# Interface mutations in a minibinder against an Asp23/Gls24 family protein

The target was an Asp23/Gls24 family envelope stress response protein from Streptomycetaceae.

Target sequence: MDRPGVVAQRGGERVADRVYRRIAAKAAADALAPAWLGRPGRGPYPKVSALLSHGRVRLTLHLELPFPSDVGALSRSARDAACRTVTELTGTPVTGADVIVDRLHPAAAG

Starting binder sequence: HPSISELADRAIERYVDEIKKKLKPGEFLVVLVKPGAVYLSIEFEPKAKKVARIKTSADISEEEFLRKFGEALREVLQ

Predicted starting complex, target first:
């Protein structure tokens, strides 16, 4: 039962977490942009949590998605883009990513 | 009082080892937050899998949410 480097989490780990979160959020946003055609972006979304352990990262993506839409397909597209881009840009293996859809945004006058 | 979205995030972290252990390659958890309810499902390719539902209120305690989440998670991970 190895503990991740919890002792050194303050300051330095927050900065590293921010890098993973920014990369993943941008990649997820880019993947979702076609589904949002003609609509304004949503403030803080996509948002990402990163859990670092043993030199690997697991992501949790918070999304807002348009409605109606194929929620599963959009979630998968955002997730795959985030995982791929984080690995490519940081060299850190991504062990997985889960998705929380915080809200479905009605397309036409909700 | 944390939002349902914050509670879902904490729940995923709380159960991360079980999720990692039981997910098959290519699967991932999706948590859909709606007013009064949270739905869990496991996504794999285009096919829908099992879905479990947690009834929620704005005032649900973290303890109760985590307990219900664990039950729902085990249901969808079967």
């Amino acid at each position: 039962m190895d503990r991740p480097g919890v002792v050194a989490q303050r300051g330095g780990e927050r900065v590293a977490d921010r890098v993973y979160r920014r990369i993943a959020a941008k990649a997820a946003a880019d993947a979702l942009a076609p589904a949002w055609l003609g609509r304004p972006g949503r403030g803080p979304y996509p948002k990402v949590s990163a859990l670092l352990s043993h030199g690997r990262v697991r992501l949790t993506l918070h999304l807002e998605l348009p409605f109606p839409s194929d929620v599963g397909a959009l979630s998968r597209s955002a997730r795959d883009a985030a995982c791929r881009t984080v690995t490519e840009l940081t060299g850190t293996p991504v062990t997985g990513a889960d998705v929380i859809v915080d809200r479905l945004h009605p397309a036409a006058a909700g | 009082h944390p939002s349902i979205s914050e509670l879902a995030d904490r729940a995923i972290e709380r159960y991360v080892d079980e999720i990692k252990k039981k997910l098959k390659p290519g699967e991932f958890l999706v948590v859909l937050v709606k007013p009064g309810a949270v739905y869990l499902s496991i996504e794999f390719e285009p096919k829908a899998k099992k879905v479990a539902r947690i009834k929620t209120s704005a005032d649900i305690s973290e303890e109760e949410f985590l307990r219900k989440f664990g039950e729902a998670l085990r249901e969808v991970l079967q």

All structures and binding effects described here were predicted computationally, not measured.

## The first helix and neighboring loop

The first mutant of the binder, Val16Leu with Leu23Lys, showed a large loss of predicted affinity against its parent, the starting design. Val16 had rested against target Leu51, while Leu23 grazed target Arg58 and Asp98. The mutant could not be placed reliably on the target, and neither mutation could be blamed alone.

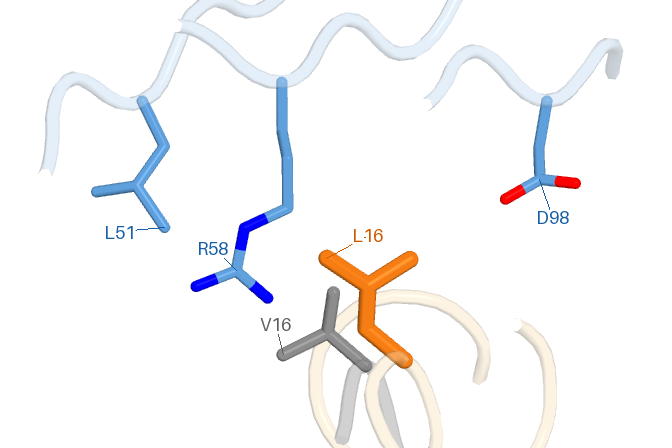
Val16Leu near target Leu51, Arg58 and Asp98, with the old side chain gray, the new one orange and target residues blue. Dashes in these pictures mark polar contacts in a single prediction; some don't hold up in repeat predictions, and the text doesn't count them.

Modeling suggested that, with Leu23Gly and Glu43Asp, the binder lost much of its affinity. Both original residues were peripheral, with Glu43 on the second strand just reaching target Gly72 and Arg76. No dependable binding arrangement emerged, which such light contacts did not readily explain.

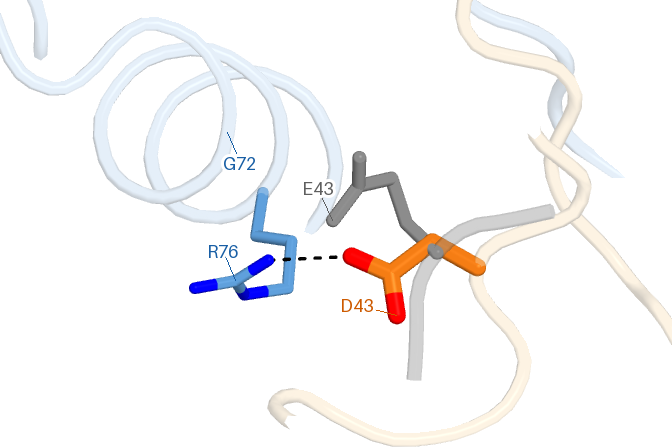
Glu43Asp near target Gly72 and Arg76.

With Asp9His and Glu27Asp, predicted binding came out far weaker than for the parent. Helix residue Asp9 had hydrogen-bonded to target Ser49 and His62, whereas loop residue Glu27 only brushed target Arg79. Histidine may have been unable to replace the carboxylate's bonds, although the mutant's placement was uncertain.

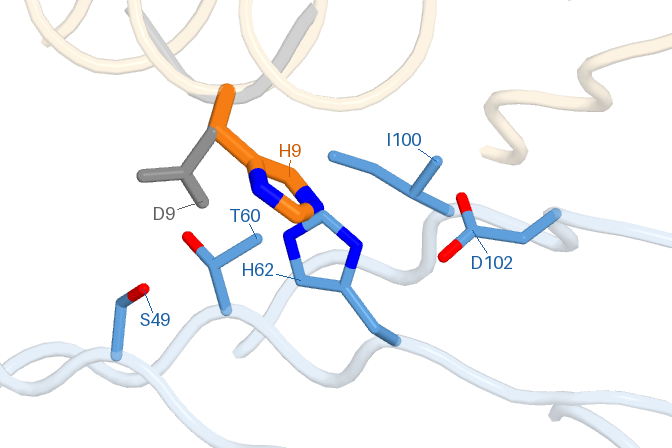
Asp9His, overlaid on the parent's pose, near target Ser49, Thr60 and His62.

## The helix face and paired strand

Following Ala8Met and Leu32Ile, computed affinity decreased sharply from that of the parent. Ala8 had sat against target Ile100, and strand residue Leu32 against target Val101 and Leu104. Added bulk or altered branching could have disturbed this nonpolar fit, but no reliable complex was available to distinguish them.

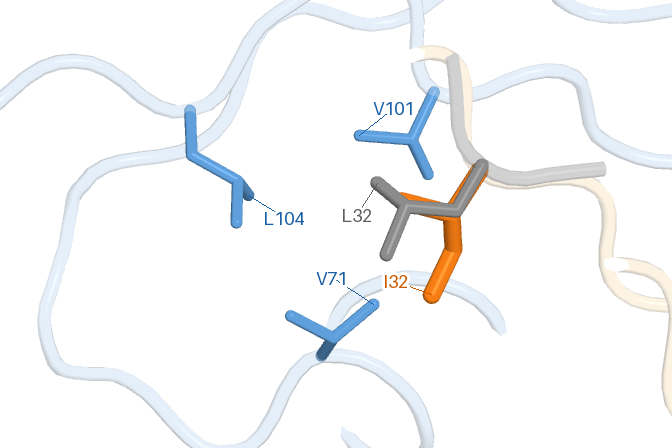
Leu32Ile, overlaid on the parent's pose, near target Val71, Val101 and Leu104.

The mutant combining Ile12Met and Phe28Asn gave a large predicted loss of affinity. Ile12 had contacted target Ile100, and Phe28 had lain against target Ser75, Arg76, Arg79 and Val99, where a helix meets a strand. The new binding mode was unresolved, but a small, polar asparagine would probably cover that surface poorly.

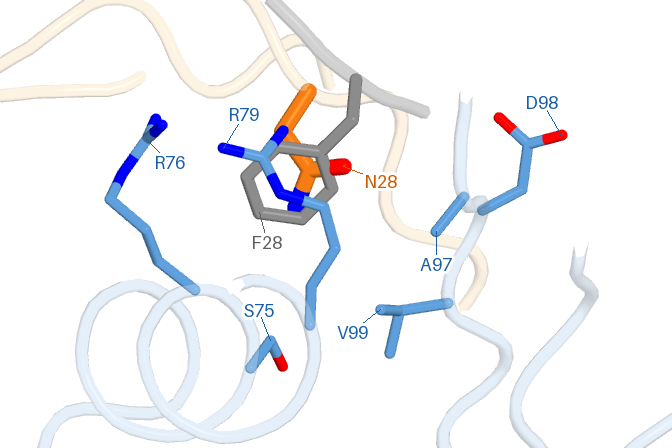
Phe28Asn near target Ser75, Arg76, Arg79 and Val99.

Modeling indicated that Asp9Ser with Phe28Trp cost the binder much of its affinity. No convincing complex formed. Serine may have been too short to bond with target Ser49 and His62, or tryptophan too large for the phenylalanine's site.

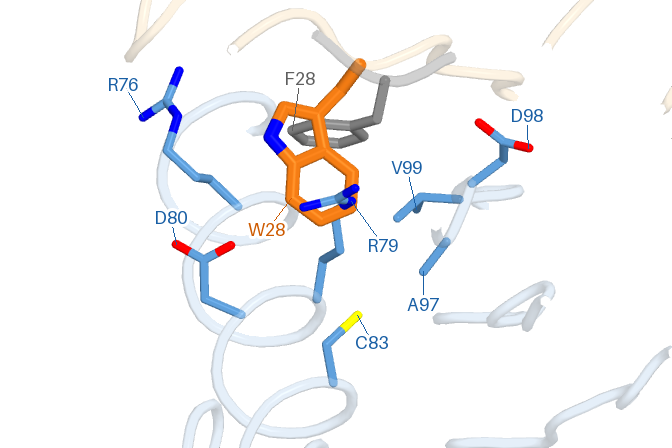
Phe28Trp, overlaid on the parent's pose, near target Arg76, Arg79 and Val99.

With Phe28Met and Val31Phe, modeled binding came out much weaker than for the parent. Met28 touched the same target residues as Phe28. Phe31, like valine, contacted target Ile100 and made backbone hydrogen bonds to target Val99 and Val101. The contacts therefore left the loss unexplained.

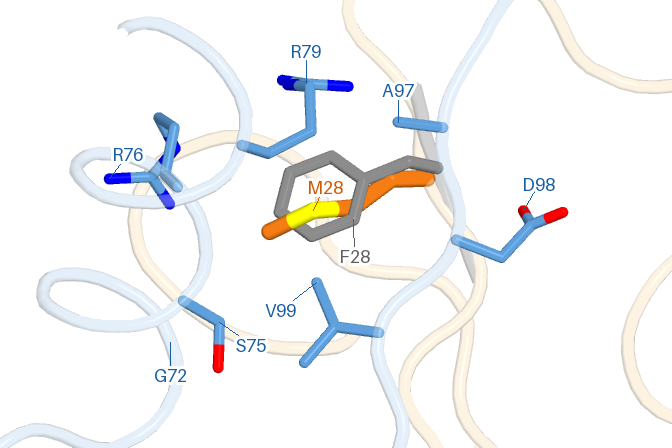
Phe28Met near target Ser75, Arg76, Arg79 and Val99.

Predicted affinity fell steeply after the single mutation Ser5Asn. Ser5, early in the helix, had hydrogen-bonded to target Asp102, and the mutant had no well-defined position on the target. Because asparagine can also donate hydrogen bonds, serine's size or geometry probably mattered more than polarity alone.

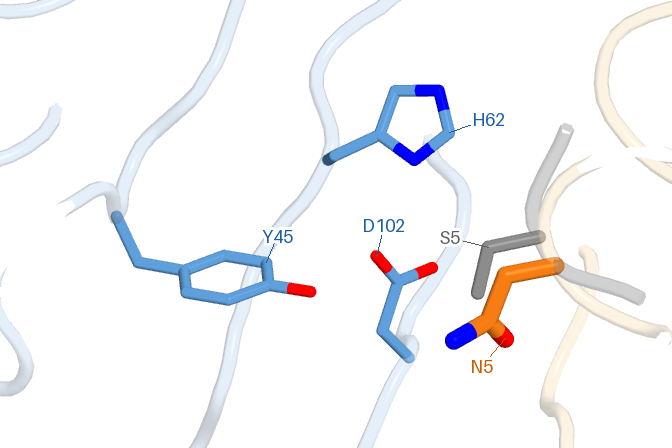
Ser5Asn near target Tyr45, His62 and Asp102.

## Around target Asp98 and Arg58

The Leu29His mutant showed a large loss of computed affinity. Leu29 had leaned on target Asp98 while its backbone bonded to target Asp98 and Val99. Histidine offers the same backbone groups, so the absence of a reliable complex suggested that the leucine side chain helped seat the strand.

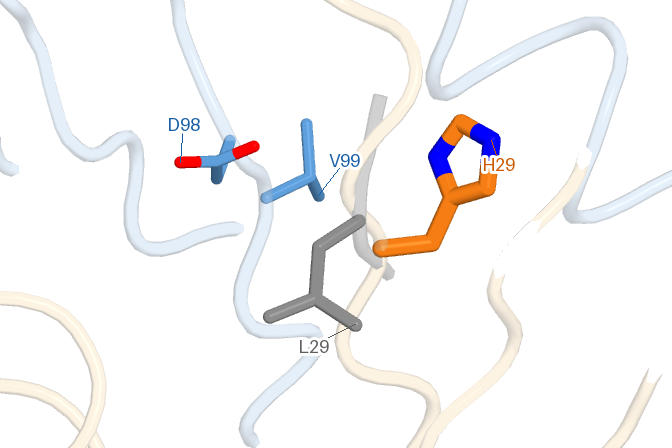
Leu29His, overlaid on the parent's pose, near target Asp98 and Val99.

Modeling suggested that, upon Lys20Arg and Val30Pro, the binder lost affinity heavily. Lys20 had lain against target Arg58, and Val30 had skimmed target Ser75, Val99 and Val101. The mutant's placement was uncertain. Proline, which lacks an amide hydrogen and constrains the backbone, may have distorted the paired strand.

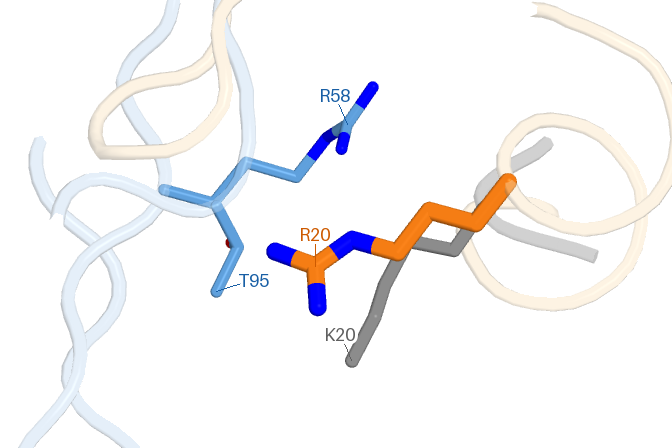
Lys20Arg, overlaid on the parent's pose, near target Arg58 and Thr95.

With Lys20Glu, predicted binding came out stronger than for the parent. Glu20 kept the helix's contact with target Arg58, added a salt bridge to it, and hydrogen-bonded to target Thr95. Replacing a like charge with an opposite one beside the arginine plausibly explained the gain. This mutant became the parent.

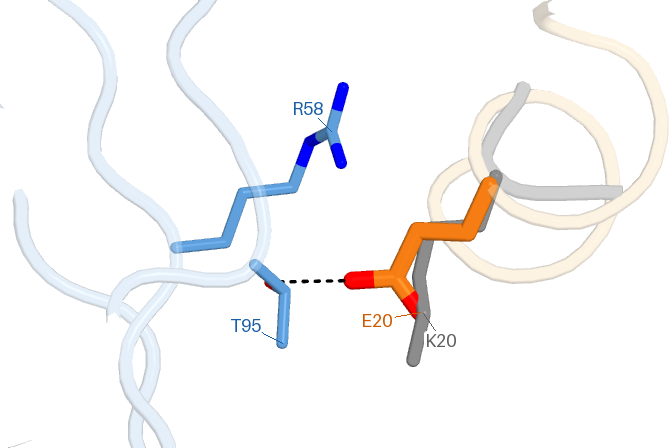
Lys20Glu near target Arg58 and Thr95.

## The strand center and nearby loops

Following Val30Leu and Val31Phe, computed affinity increased over the Glu20 parent. Leu30 packed against target Val99, which valine had scarcely reached, and Phe31 preserved the backbone pairing and the contact with target Ile100. Elsewhere, binder Phe28 gained contact with target Asp98, while binder Glu43 lost a salt bridge to target Arg76. Leucine's longer reach may have helped, although its effect was not isolated. Both mutations were carried forward.

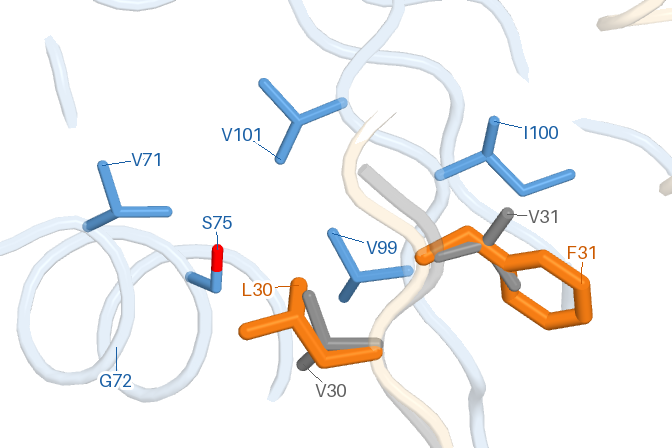
Val30Leu and Val31Phe near target Ser75, Val99, Ile100 and Val101.

The mutant carrying Leu30Val and Val33Thr gave a large predicted loss of affinity against this new parent. Val30 again made only glancing contacts, and binder Phe28 no longer packed against target Asp98. Thr33 retained the backbone bond to target Val101 but lost valine's packing against target Asp102. Either mutation could have contributed.

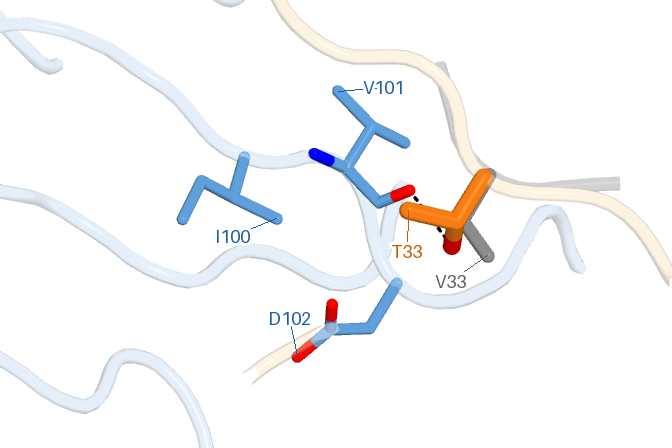
Val33Thr near target Ile100, Val101 and Asp102.

Modeling indicated that, with Asp9Ser and Leu30Tyr, the binder lost much of its affinity. Tyr30 still contacted target Val99, but Ser9 lacked the hydrogen bonds to target Ser49 and His62 and only grazed target Thr60, His62 and Ile100. The missing bonds offered a likely explanation, without excluding a cost from tyrosine.

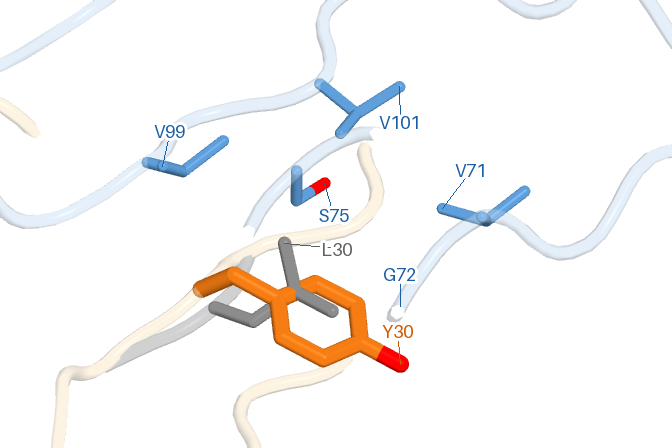
Leu30Tyr near target Val71, Ser75, Val99 and Val101.

With Leu30Lys alone, predicted binding came out far weaker than for the parent. No trustworthy complex was obtained. Leucine had rested on target Val99, and placing a charge against this nonpolar surface would probably carry a desolvation penalty.

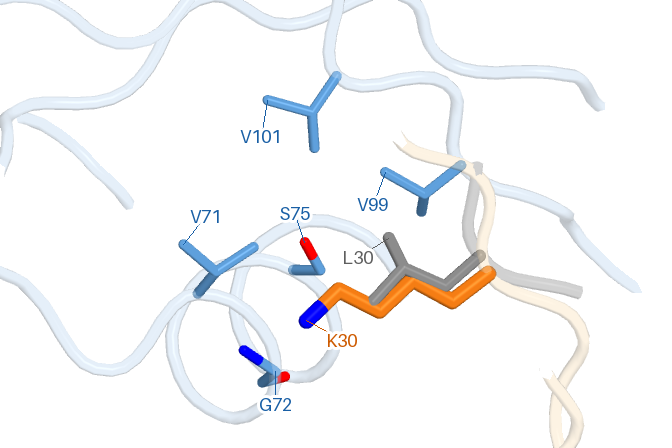
Leu30Lys, overlaid on the parent's pose, near target Val71, Val99 and Val101.

Following Leu23Met, modeled affinity decreased relative to the parent. Leu23 had lightly touched target Arg58 and Asp98, whereas methionine brushed only the arginine. Binder Glu20 also stopped packing against that arginine, suggesting that the loop leucine supported the neighboring interaction.

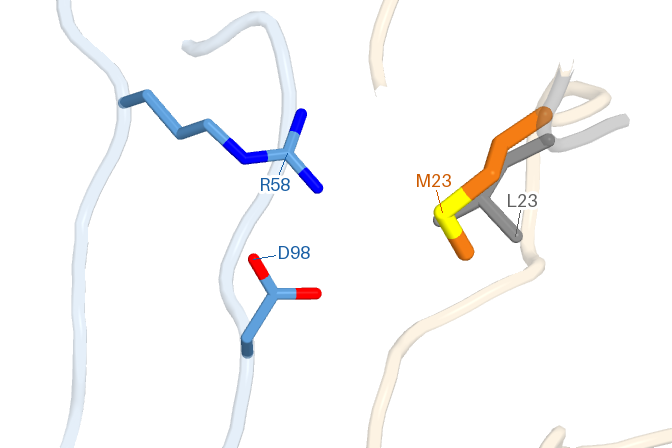
Leu23Met near target Arg58 and Asp98.

The mutant combining Phe31Gly and Pro46Gly showed a gain in predicted affinity. Gly31 gave up contact with target Ile100 but kept the backbone bonds to target Val99 and Val101. Loop residue Gly46 lightly touched target Arg76, whereas proline had made no persistent contact. These contacts did not explain the gain, though added flexibility may have eased the fit. Both mutations were kept.

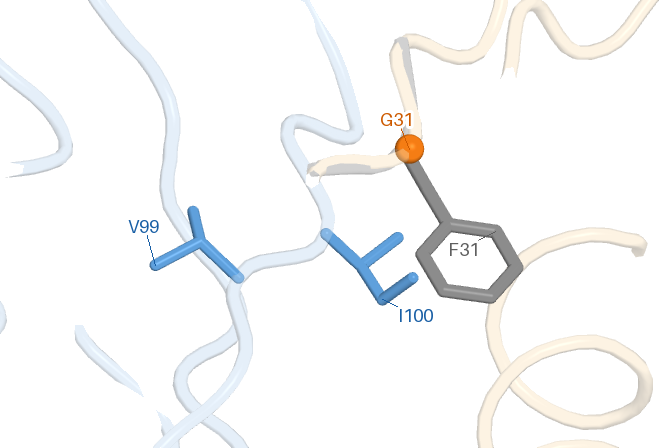
Phe31Gly near target Val99 and Ile100.

## The whole interface

This last mutant was the best design, with predicted binding far stronger than at the start. Its net mutations were Lys20Glu, Val30Leu, Val31Gly and Pro46Gly, and its interface was modeled with confidence.

Final binder sequence: HPSISELADRAIERYVDEIEKKLKPGEFLLGLVKPGAVYLSIEFEGKAKKVARIKTSADISEEEFLRKFGEALREVLQ

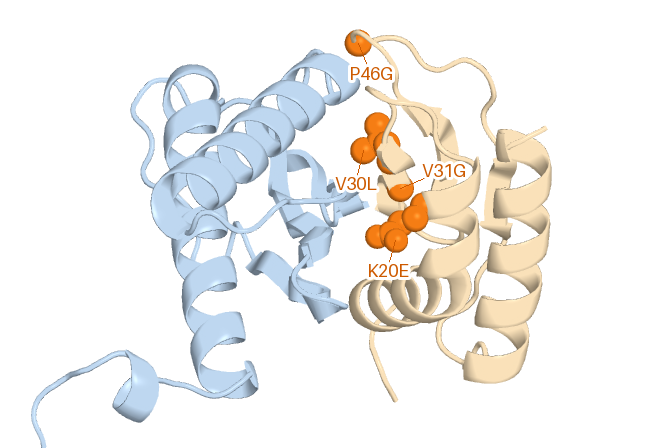
The final complex, with the target pale blue, the binder pale orange and side chains that differ from the start as orange spheres.

The predictions favored a binder strand, residues 29 to 33, paired through its backbone with target Val99 and Val101. Its preferred side chains were nonpolar: Phe28 between the target's helix and strand, leucines at 29, 30 and 32, and Val33. Position 31 supplied backbone bonds and needed no side chain, at least alongside Gly46.

On the binder helix, the models favored a small hydroxyl at 5 for target Asp102, aspartate at 9 for target Ser49 and His62, and glutamate at 20 for target Arg58 and Thr95. Between them, binder Ala8 and Ile12 covered target Ile100, and binder Val16 covered target Leu51.

Single mutations argued against asparagine at binder position 5, lysine at 20 or 30, methionine at 23 and histidine at 29. Replacing Asp9 or Phe28, or putting proline in the strand, also appeared unfavorable, although that evidence came only from double mutants.